Biochemist: The target is a CBM-cenC domain-containing protein from Oceanidesulfovibrio, possibly just one domain of it.

Target: MFMRHLAAKRAPRHWLVLACFVLILAAGCSKPPPEPVRLQSFSLDSPDSIVDTNLVRVEKDPACEGGACLRVETSGPSKVRLFALDNLNVEDALLLFQARVRSQGLTGTAYIEMWCIFKGRGQYFSRALDTAVTGDTDWTLQTAPFRLEEGQNPDQVLLNLVIEGPGTVWIDDAALYRAPLP

Starting 68-residue minibinder: MTKEELKELIIELSRELGFIEPPDDPELYRKFQKAMERIEREAKRLGMSYEELEELMQEAFQEVFRSA

A model of the two together, with the target as the first chain:
């Protein structure tokens, strides 16, 4: 649907420049959304950086970021604790946990999740349910966003892969970003 | 149930359970999982997308945070 607005200098009471000048002003004043700033990339080429290694195998694959990704096989519901980050010193921002996730033979779903822990104020989470994978699903970009208002600097951030059913799940290219609040 | 009632349910469950990660108490973690299943079921009955549910969860969490 196209909206037309006209405004001219001599006729500010007149919307004469509406369609053309508003479109020019909108296009000229239109800024691309600020790109998320990468706070941290997580190496997946060794289990040493992974908090919970019980179900996790490093799979060497040149198609994976850095030549390796994580492969998880489960016989039932599982939560893989990937990373725990203390004192990120981030507030007044959209915090984004992002990774690529792939599944094979998966009953139920798999998705990434992020917890923000505030000592004395509780702990809260976000989940990438909109892009959860199931069955046989090729690499899917997942994002778990969390809104941090002013003064809401989490004491700890926990980054997990949640798997609801038996099957095989891979995760690659895990990173944490910040972006301006919308 | 309405969307606003679902938001109030999320607030109540967040305050009651304290939402736990990692689960040091298996009973509390099981209660958390059941709470999440209920929330998702009600969101589905309301026809909410997962993106809409995530936004509602974040709104509810802000209310819990401010009252903590």
């Amino acid at each position: 649907m196209f909206m037309r607005h006209l405004a001219a200098k001599r006729a500010p009471r007149h919307w004469l420049v509406l369609a053309c000048f508003v479109l020019i002003l909108a296009a000229g004043c239109s800024k691309p959304p600020p790109e998320p700033v990468r706070l941290q990339s997580f190496s997946l080429d060794s289990p040493d950086s992974i908090v919970d290694t019980n179900l996790v195998r490093v799979e060497k694959d040149p198609a994976c970021e850095g030549g390796a990704c994580l492969r998880v096989e489960t016989s039932g519901p599982s939560k893989v604790r990937l990373f725990a980050l203390d004192n990120l010193n981030v507030e007044d921002a959209l915090l984004l946990f992002q990774a690529r996730v792939r599944s094979q033979g998966l009953t139920g779903t798999a998705y990434i999740e992020m917890w923000c822990i505030f000592k004395g104020r509780g702990q809260y989470f976000s989940r990438a349910l909109d892009t959860a994978v199931t069955g046989d699903t090729d690499w899917t970009l997942q994002t778990a966003p969390f809104r941090l208002e002013e003064g809401q600097n989490p004491d700890q951030v926990l980054l997990n892969l949640v798997i609801e059913g038996p099957g095989t799940v891979w995760i690659d290219d895990a990173a944490l970003y910040r972006a301006p609040l919308p | 149930m309405t969307k606003e009632e679902l938001k109030e349910l999320i607030i109540e469950l967040s305050r009651e359970l304290g939402f736990i990660e990692p689960p040091d108490d298996p009973e509390l973690y099981r209660k958390f999982q059941k709470a999440m299943e209920r929330i998702e079921r009600e969101a589905k009955r309301l026809g909410m997308s997962y993106e809409e549910l995530e936004e509602l969860m974040q709104e509810a969490f802000q209310e819990v945070f401010r009252s903590a």

How does the binder sit?

Structural biologist: Its three helices and a loop lie against the target's strands. Binder Phe19 and Phe32 rest on target Trp115 and Phe125, while the third helix runs from the target's Leu129 to its Arg121. Every structure and binding verdict here comes from computation, not measurement.

Biochemist: What about swapping the binder's tyrosine 50 to proline and phenylalanine 65 to tyrosine?

Structural biologist: In the third helix, Tyr50 lies on target Leu129 and Asp130, and Phe65 on target Phe118, Arg121, Tyr124 and Gln152. The pair is predicted to be harmful. Pro50 only grazes Asp130 and Tyr65 leaves Tyr124, though neither swap can be blamed individually.

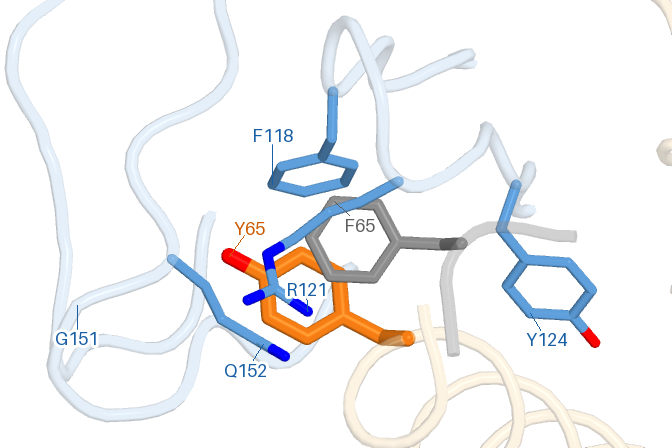
Phenylalanine 65 to tyrosine near target Phe118 and Tyr124, with the old side chain gray, the new orange and target residues blue. In every panel, a dashed line is a polar contact in that particular model; the text counts only contacts that most of the models share.

Biochemist: And glutamate 21 to proline, with tyrosine 50 to phenylalanine?

Structural biologist: Glu21, in the loop, forms salt bridges with target Lys79 and Arg81; Tyr50 covers target Leu129 and Asp130. This too is predicted to be harmful. Phe50 keeps those neighbors, whereas Pro21 trades the bridges for packing on target Ile117 and Gln123, so lost charge pairing may be responsible.

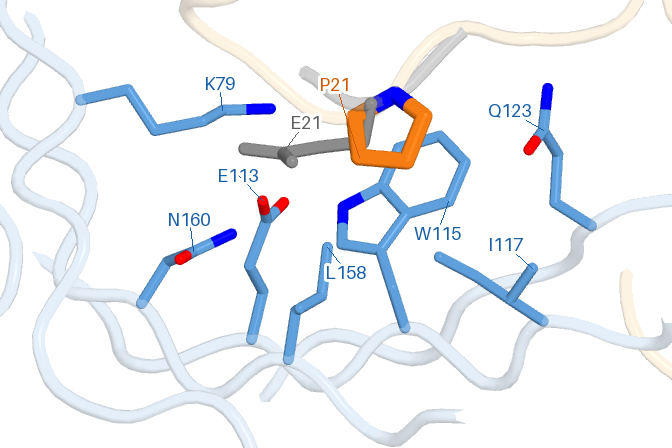
Glutamate 21 to proline, with target Lys79, Trp115 and Ile117.

Biochemist: Proline 22 to glycine and methionine 57 to tyrosine?

Structural biologist: Loop residue Pro22 touches target Arg81, and Met57, in the third helix, touches target Phe125. The swaps are predicted to be harmless, without gain, so the baseline stays. Gly22 makes little contact, and Tyr57 still meets Phe125, which apparently accepts either large neighbor.

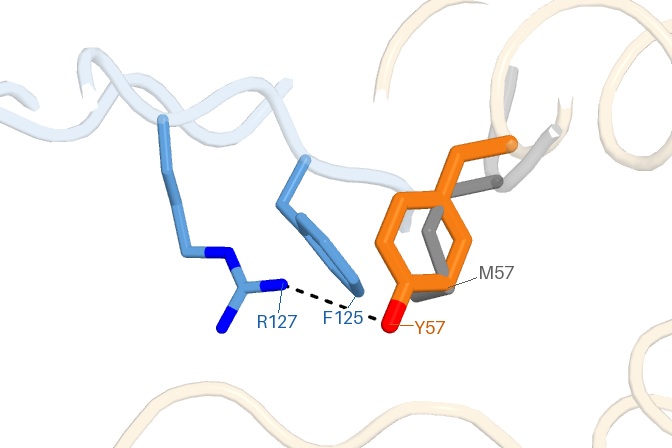
Methionine 57 to tyrosine beside target Phe125 and Arg127.

Biochemist: How do phenylalanine 19 to tyrosine and glutamate 21 to arginine fare?

Structural biologist: Phe19, in the first helix, sits on target Trp115 and Phe125, and Glu21 pairs with target Lys79 and Arg81. The prediction is that this is very harmful. Tyr19 moves to target Gly122 and Gln123, and Arg21 toward Ile117 and Gln156. Abandoning the aromatic patch and reversing a complementary charge probably both cost something.

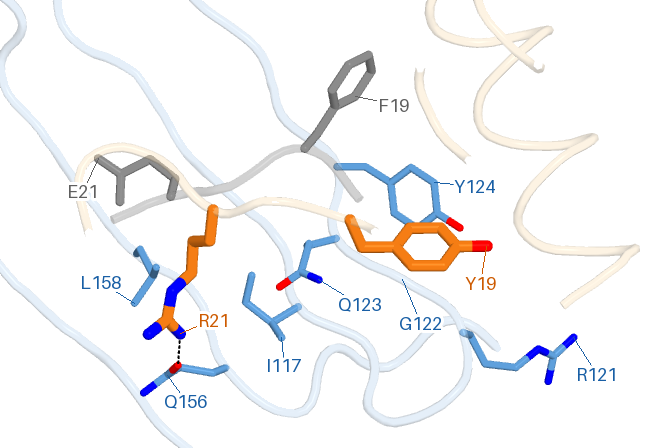
Phenylalanine 19 to tyrosine and glutamate 21 to arginine, overlaid near target Ile117 and Gln123.

Biochemist: Tyrosine 50 to histidine, with glutamine 58 to glutamate?

Structural biologist: Tyr50 rests on target Leu129 and Asp130. Further along that helix, Gln58 touches target Phe146 and hydrogen-bonds to the Phe125 backbone. Together they are predicted to be severely harmful, leaving no reliable binding position. Glutamate lacks glutamine's hydrogen-bond donor, which might matter, but histidine could also contribute.

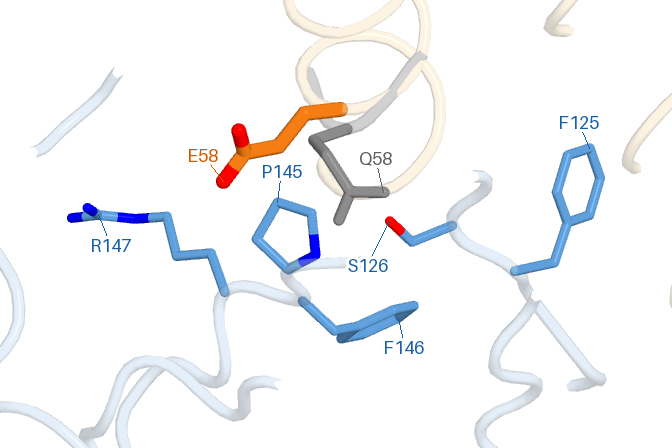
Glutamine 58 to glutamate, with target Phe125 and Phe146.

Biochemist: What of glutamate 51 to tyrosine and phenylalanine 61 to leucine?

Structural biologist: Both are in the third helix, Glu51 brushing target Asp130 and Phe61 lying against target Tyr124 and Phe125. The round is predicted to be highly harmful, and the binder's placement becomes uncertain. Losing a ring from that aromatic cluster is a plausible cause, though untested alone.

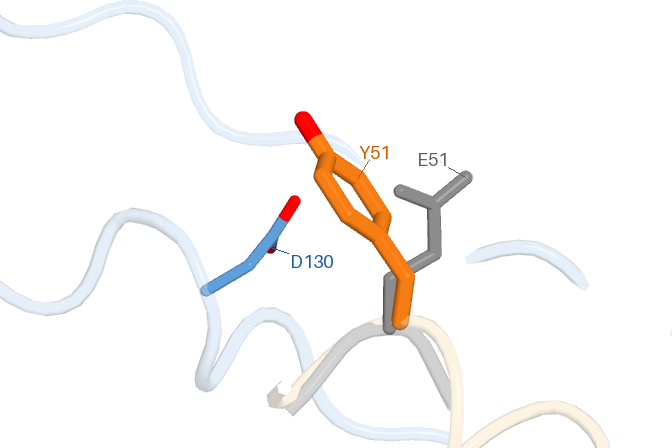
Glutamate 51 to tyrosine, overlaid beside target Asp130.

Biochemist: Suppose tyrosine 50 to phenylalanine accompanies phenylalanine 65 to tyrosine?

Structural biologist: Tyr50 contacts target Leu129 and Asp130, and Phe65 sits among target Phe118, Arg121, Tyr124 and Gln152. This combination is predicted to be harmless, no better than the baseline. Both rings keep their partners, suggesting that a hydroxyl matters little at either site.

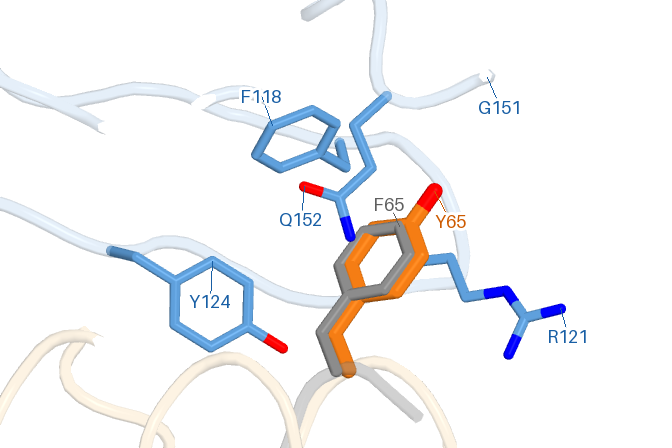
Phenylalanine 65 to tyrosine among target Phe118, Arg121 and Tyr124.

Biochemist: And proline 22 to glycine with tyrosine 50 to proline?

Structural biologist: Pro22 leans on target Arg81, Tyr50 on target Leu129 and Asp130. The pairing is predicted to be helpful and becomes the baseline. Pro50 holds Leu129, while binder Glu21 exchanges its salt bridge to target Lys79 for a backbone hydrogen bond. Neither swap helped with its earlier partner, and the contacts don't explain the gain.

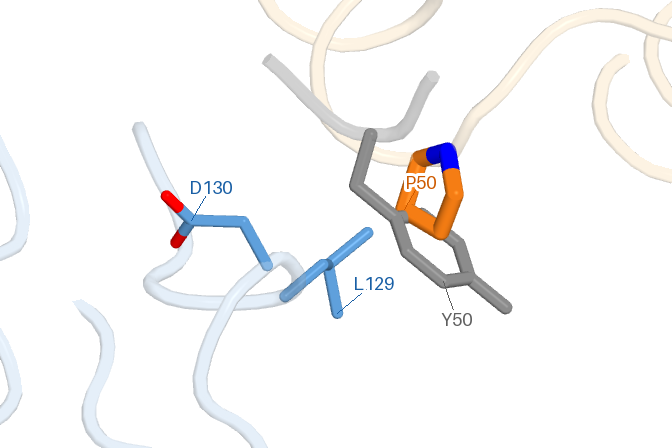
Tyrosine 50 to proline beside target Leu129 and Asp130.

Biochemist: Phenylalanine 32 to aspartate, alone?

Structural biologist: Phe32 reaches from the second helix to target Trp115 and Phe125. Replacing it this way is predicted to be very harmful, with no dependable arrangement of the complex. A short, charged side chain would probably shed water there without finding a compensating partner.

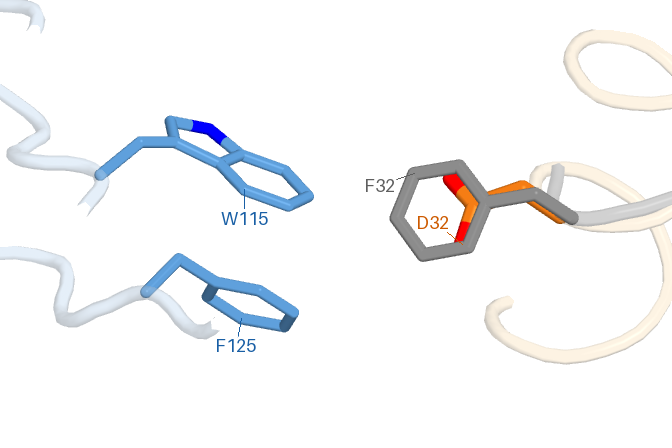
Phenylalanine 32 to aspartate, overlaid on target Trp115 and Phe125.

Biochemist: Isoleucine 20 to valine, plus valine 64 to glutamate?

Structural biologist: Ile20, in the loop, skims target Trp115 and Gln123, while Val64, in the third helix, touches target Tyr124. These are predicted to be strongly harmful. The binder shifts, Val20 meeting target Ile117 and Gln156, and Glu64 forming a salt bridge with target Arg121. That seemingly cannot offset binder Phe19 leaving Trp115 and Phe125.

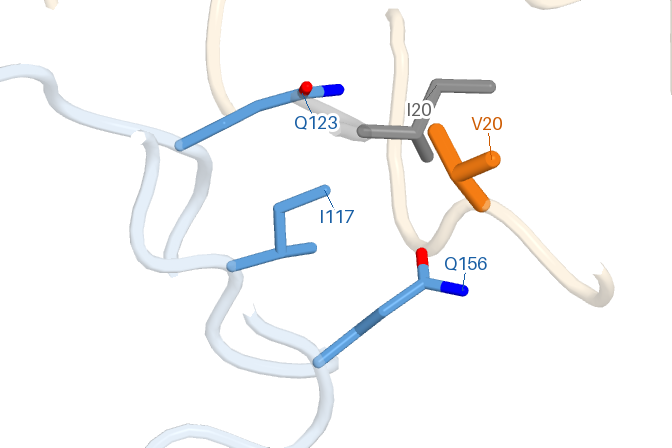
Isoleucine 20 to valine, overlaid near target Ile117 and Gln156.

Biochemist: What does serine 14 to tyrosine do?

Structural biologist: Ser14, in the first helix, hardly reaches target Tyr124. The swap is predicted to be helpful and is carried forward. Tyr14 lies against target Tyr124 and Phe125 and hydrogen-bonds to the latter's backbone. The binder shifts, with its Leu13 and Leu17 taking over from Phe19 on Phe125 and Trp115, respectively. Tyrosine likely suits this spot by offering both a ring and a hydrogen bond.

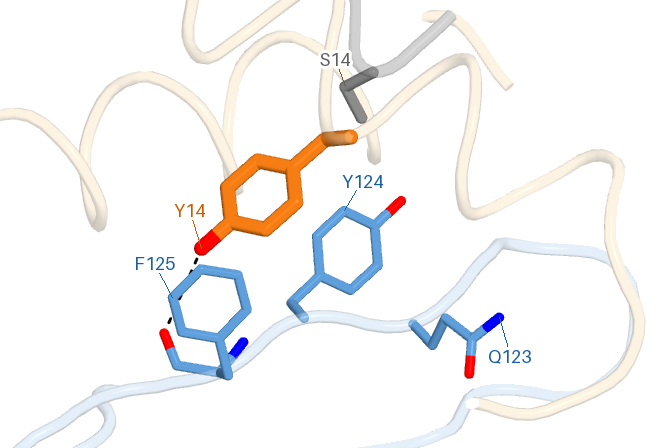
Serine 14 to tyrosine against target Tyr124 and Phe125.

Biochemist: Glutamate 54 to arginine and glutamine 62 to asparagine?

Structural biologist: Along the third helix, Glu54 touches target Ser126, and Gln62 meets target Glu149 and hydrogen-bonds to Gln152. The two are predicted to be markedly harmful. The binder sits differently, with both new residues scarcely engaged. Perhaps arginine is repelled by target Arg127, or asparagine is too short to reach Gln152.

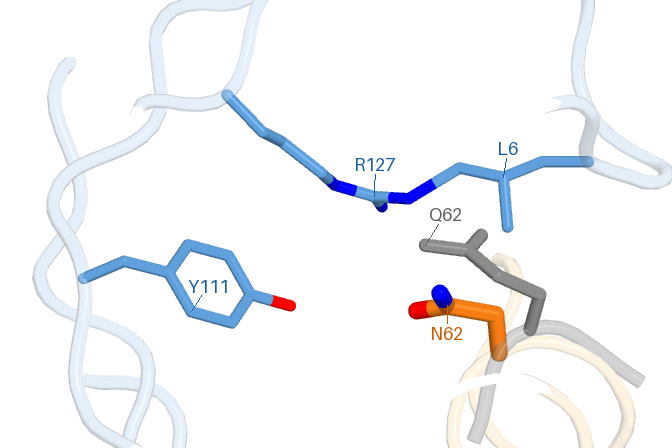
Glutamine 62 to asparagine, overlaid near target Tyr111 and Arg127.

Biochemist: How about phenylalanine 32 to leucine with glutamate 54 to asparagine?

Structural biologist: Phe32 now contacts target Trp115, Phe125 and Arg127; Glu54 rests on target Ser126. Predicted to be helpful, both enter the baseline. Leu32 retains Trp115 and Phe125, and Asn54 hydrogen-bonds to the Arg127 backbone, although binder Glu40 loses its salt bridge to that arginine. Credit can't be divided, but position 32 seems to need a hydrophobic group, not necessarily a ring.

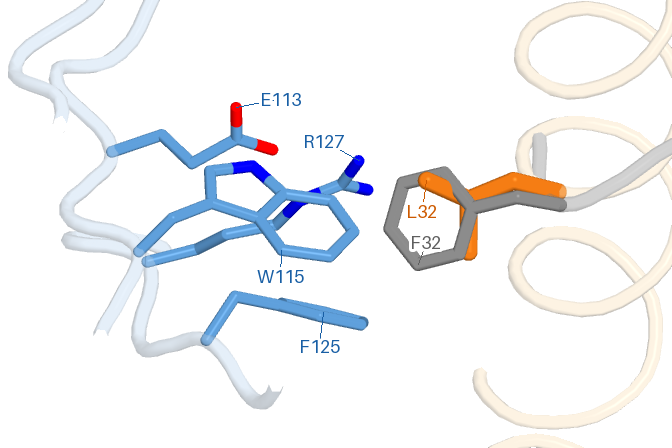
Phenylalanine 32 to leucine beside target Trp115, Phe125 and Arg127.

Biochemist: Tyrosine 29 to glutamine and glutamate 51 to alanine?

Structural biologist: Tyr29, in the second helix, touches target Lys79, and Glu51 sits close to the like-charged target Asp130. The change is predicted to be harmless but no improvement, and isn't kept. Neither replacement makes a lasting contact. These positions may matter little, or relieved repulsion may balance lost packing.

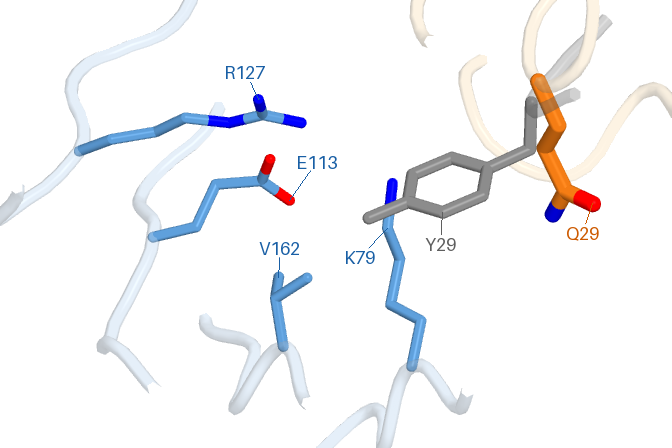
Tyrosine 29 to glutamine near target Lys79 and Arg127.

Biochemist: And tyrosine 14 to glutamate, with leucine 17 to tyrosine?

Structural biologist: Tyr14 holds target Tyr124 and Phe125, and its helix neighbor Leu17 covers target Trp115 and Phe125. This round is predicted to be very harmful. Glu14 keeps only Tyr124 and Tyr17 disengages. Binder Phe19 returns to the aromatic patch, apparently too little to replace the lost packing and hydrogen bonds.

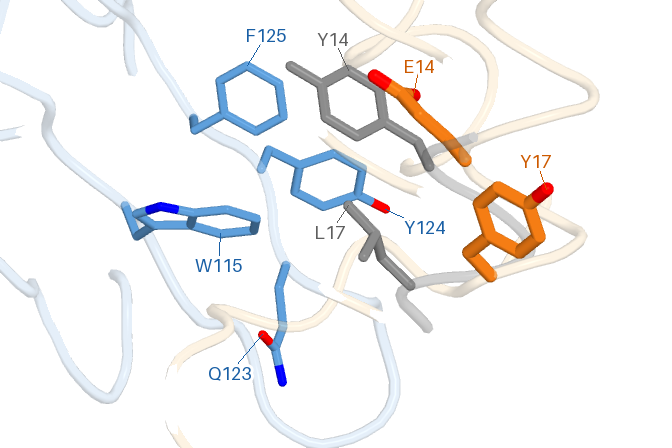
Tyrosine 14 to glutamate and leucine 17 to tyrosine, with target Trp115, Tyr124 and Phe125.

Biochemist: Phenylalanine 65 to tryptophan and alanine 68 to glutamine?

Structural biologist: Phe65 lies against target Phe118, Arg121 and Gln152, and the terminal Ala68 touches Arg121. They are predicted to be harmless, leaving the baseline unchanged. Trp65 keeps the same partners, and Gln68 adds hydrogen bonds to target Arg121 and Tyr124, perhaps too exposed to water to pay off.

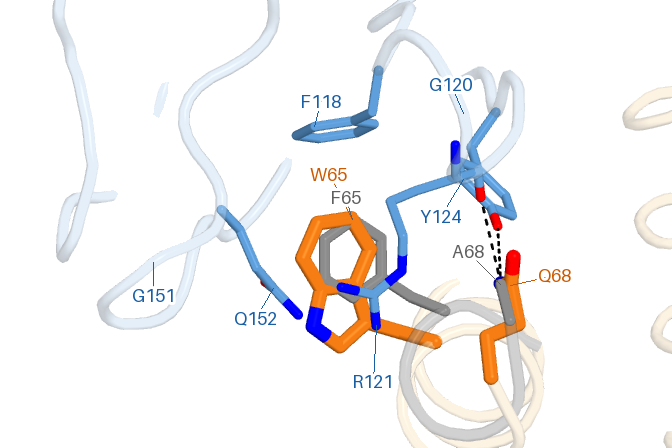
Phenylalanine 65 to tryptophan and alanine 68 to glutamine near target Phe118, Arg121 and Tyr124.

Biochemist: Glycine 22 to histidine, with methionine 57 to arginine?

Structural biologist: Gly22 just grazes target Gln123, while Met57 presses on target Phe125. The pair is predicted to be severely harmful, with no trustworthy placement. Burying a charge where methionine and tyrosine both fit is a likely problem, although histidine could also disturb the loop.

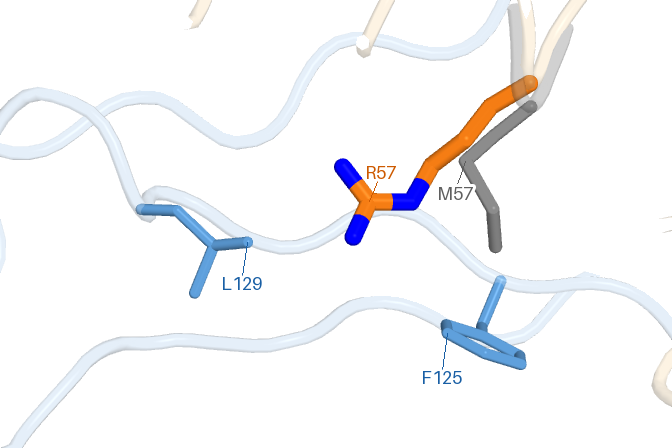
Methionine 57 to arginine, overlaid near target Phe125 and Leu129.

Biochemist: Which design comes out best?

Structural biologist: The one carrying Tyr14, Gly22, Leu32, Pro50 and Asn54. It is predicted to bind far better than the start, with a confidently modelled interface.

Final sequence: MTKEELKELIIELYRELGFIEGPDDPELYRKLQKAMERIEREAKRLGMSPEELNELMQEAFQEVFRSA

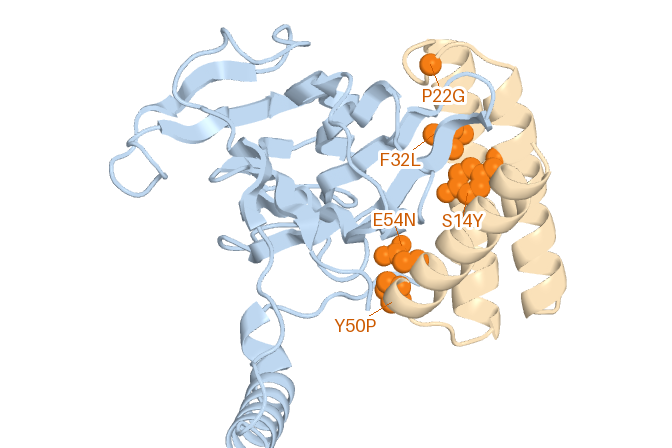
The final complex, with the target pale blue, the binder pale orange and changed side chains as orange spheres.

Biochemist: So what does this target want?

Structural biologist: The predictions favor covering target Trp115, Tyr124 and Phe125 with large, uncharged side chains: tyrosine at binder position 14, leucine at 13, 17 and 32, methionine at 36 and 57, and phenylalanine at 61. Position 65 accepts several aromatic residues against target Phe118 and Arg121.

Around that core, the favored design hydrogen-bonds to the target's backbone through Tyr14, Asn54 and Gln58, and to target Gln152 through Gln62. Its Asp24, Glu55 and Arg66 pair with target Lys79 and Arg81, Arg147, and Glu149, respectively.

The predictions argue against charge in the core, most clearly aspartate at 32 and, from paired swaps only, at 14, 57, 58 and 64. Arginine at 21 or 54, near the target's basic residues, also looks risky, as does shrinking Phe61.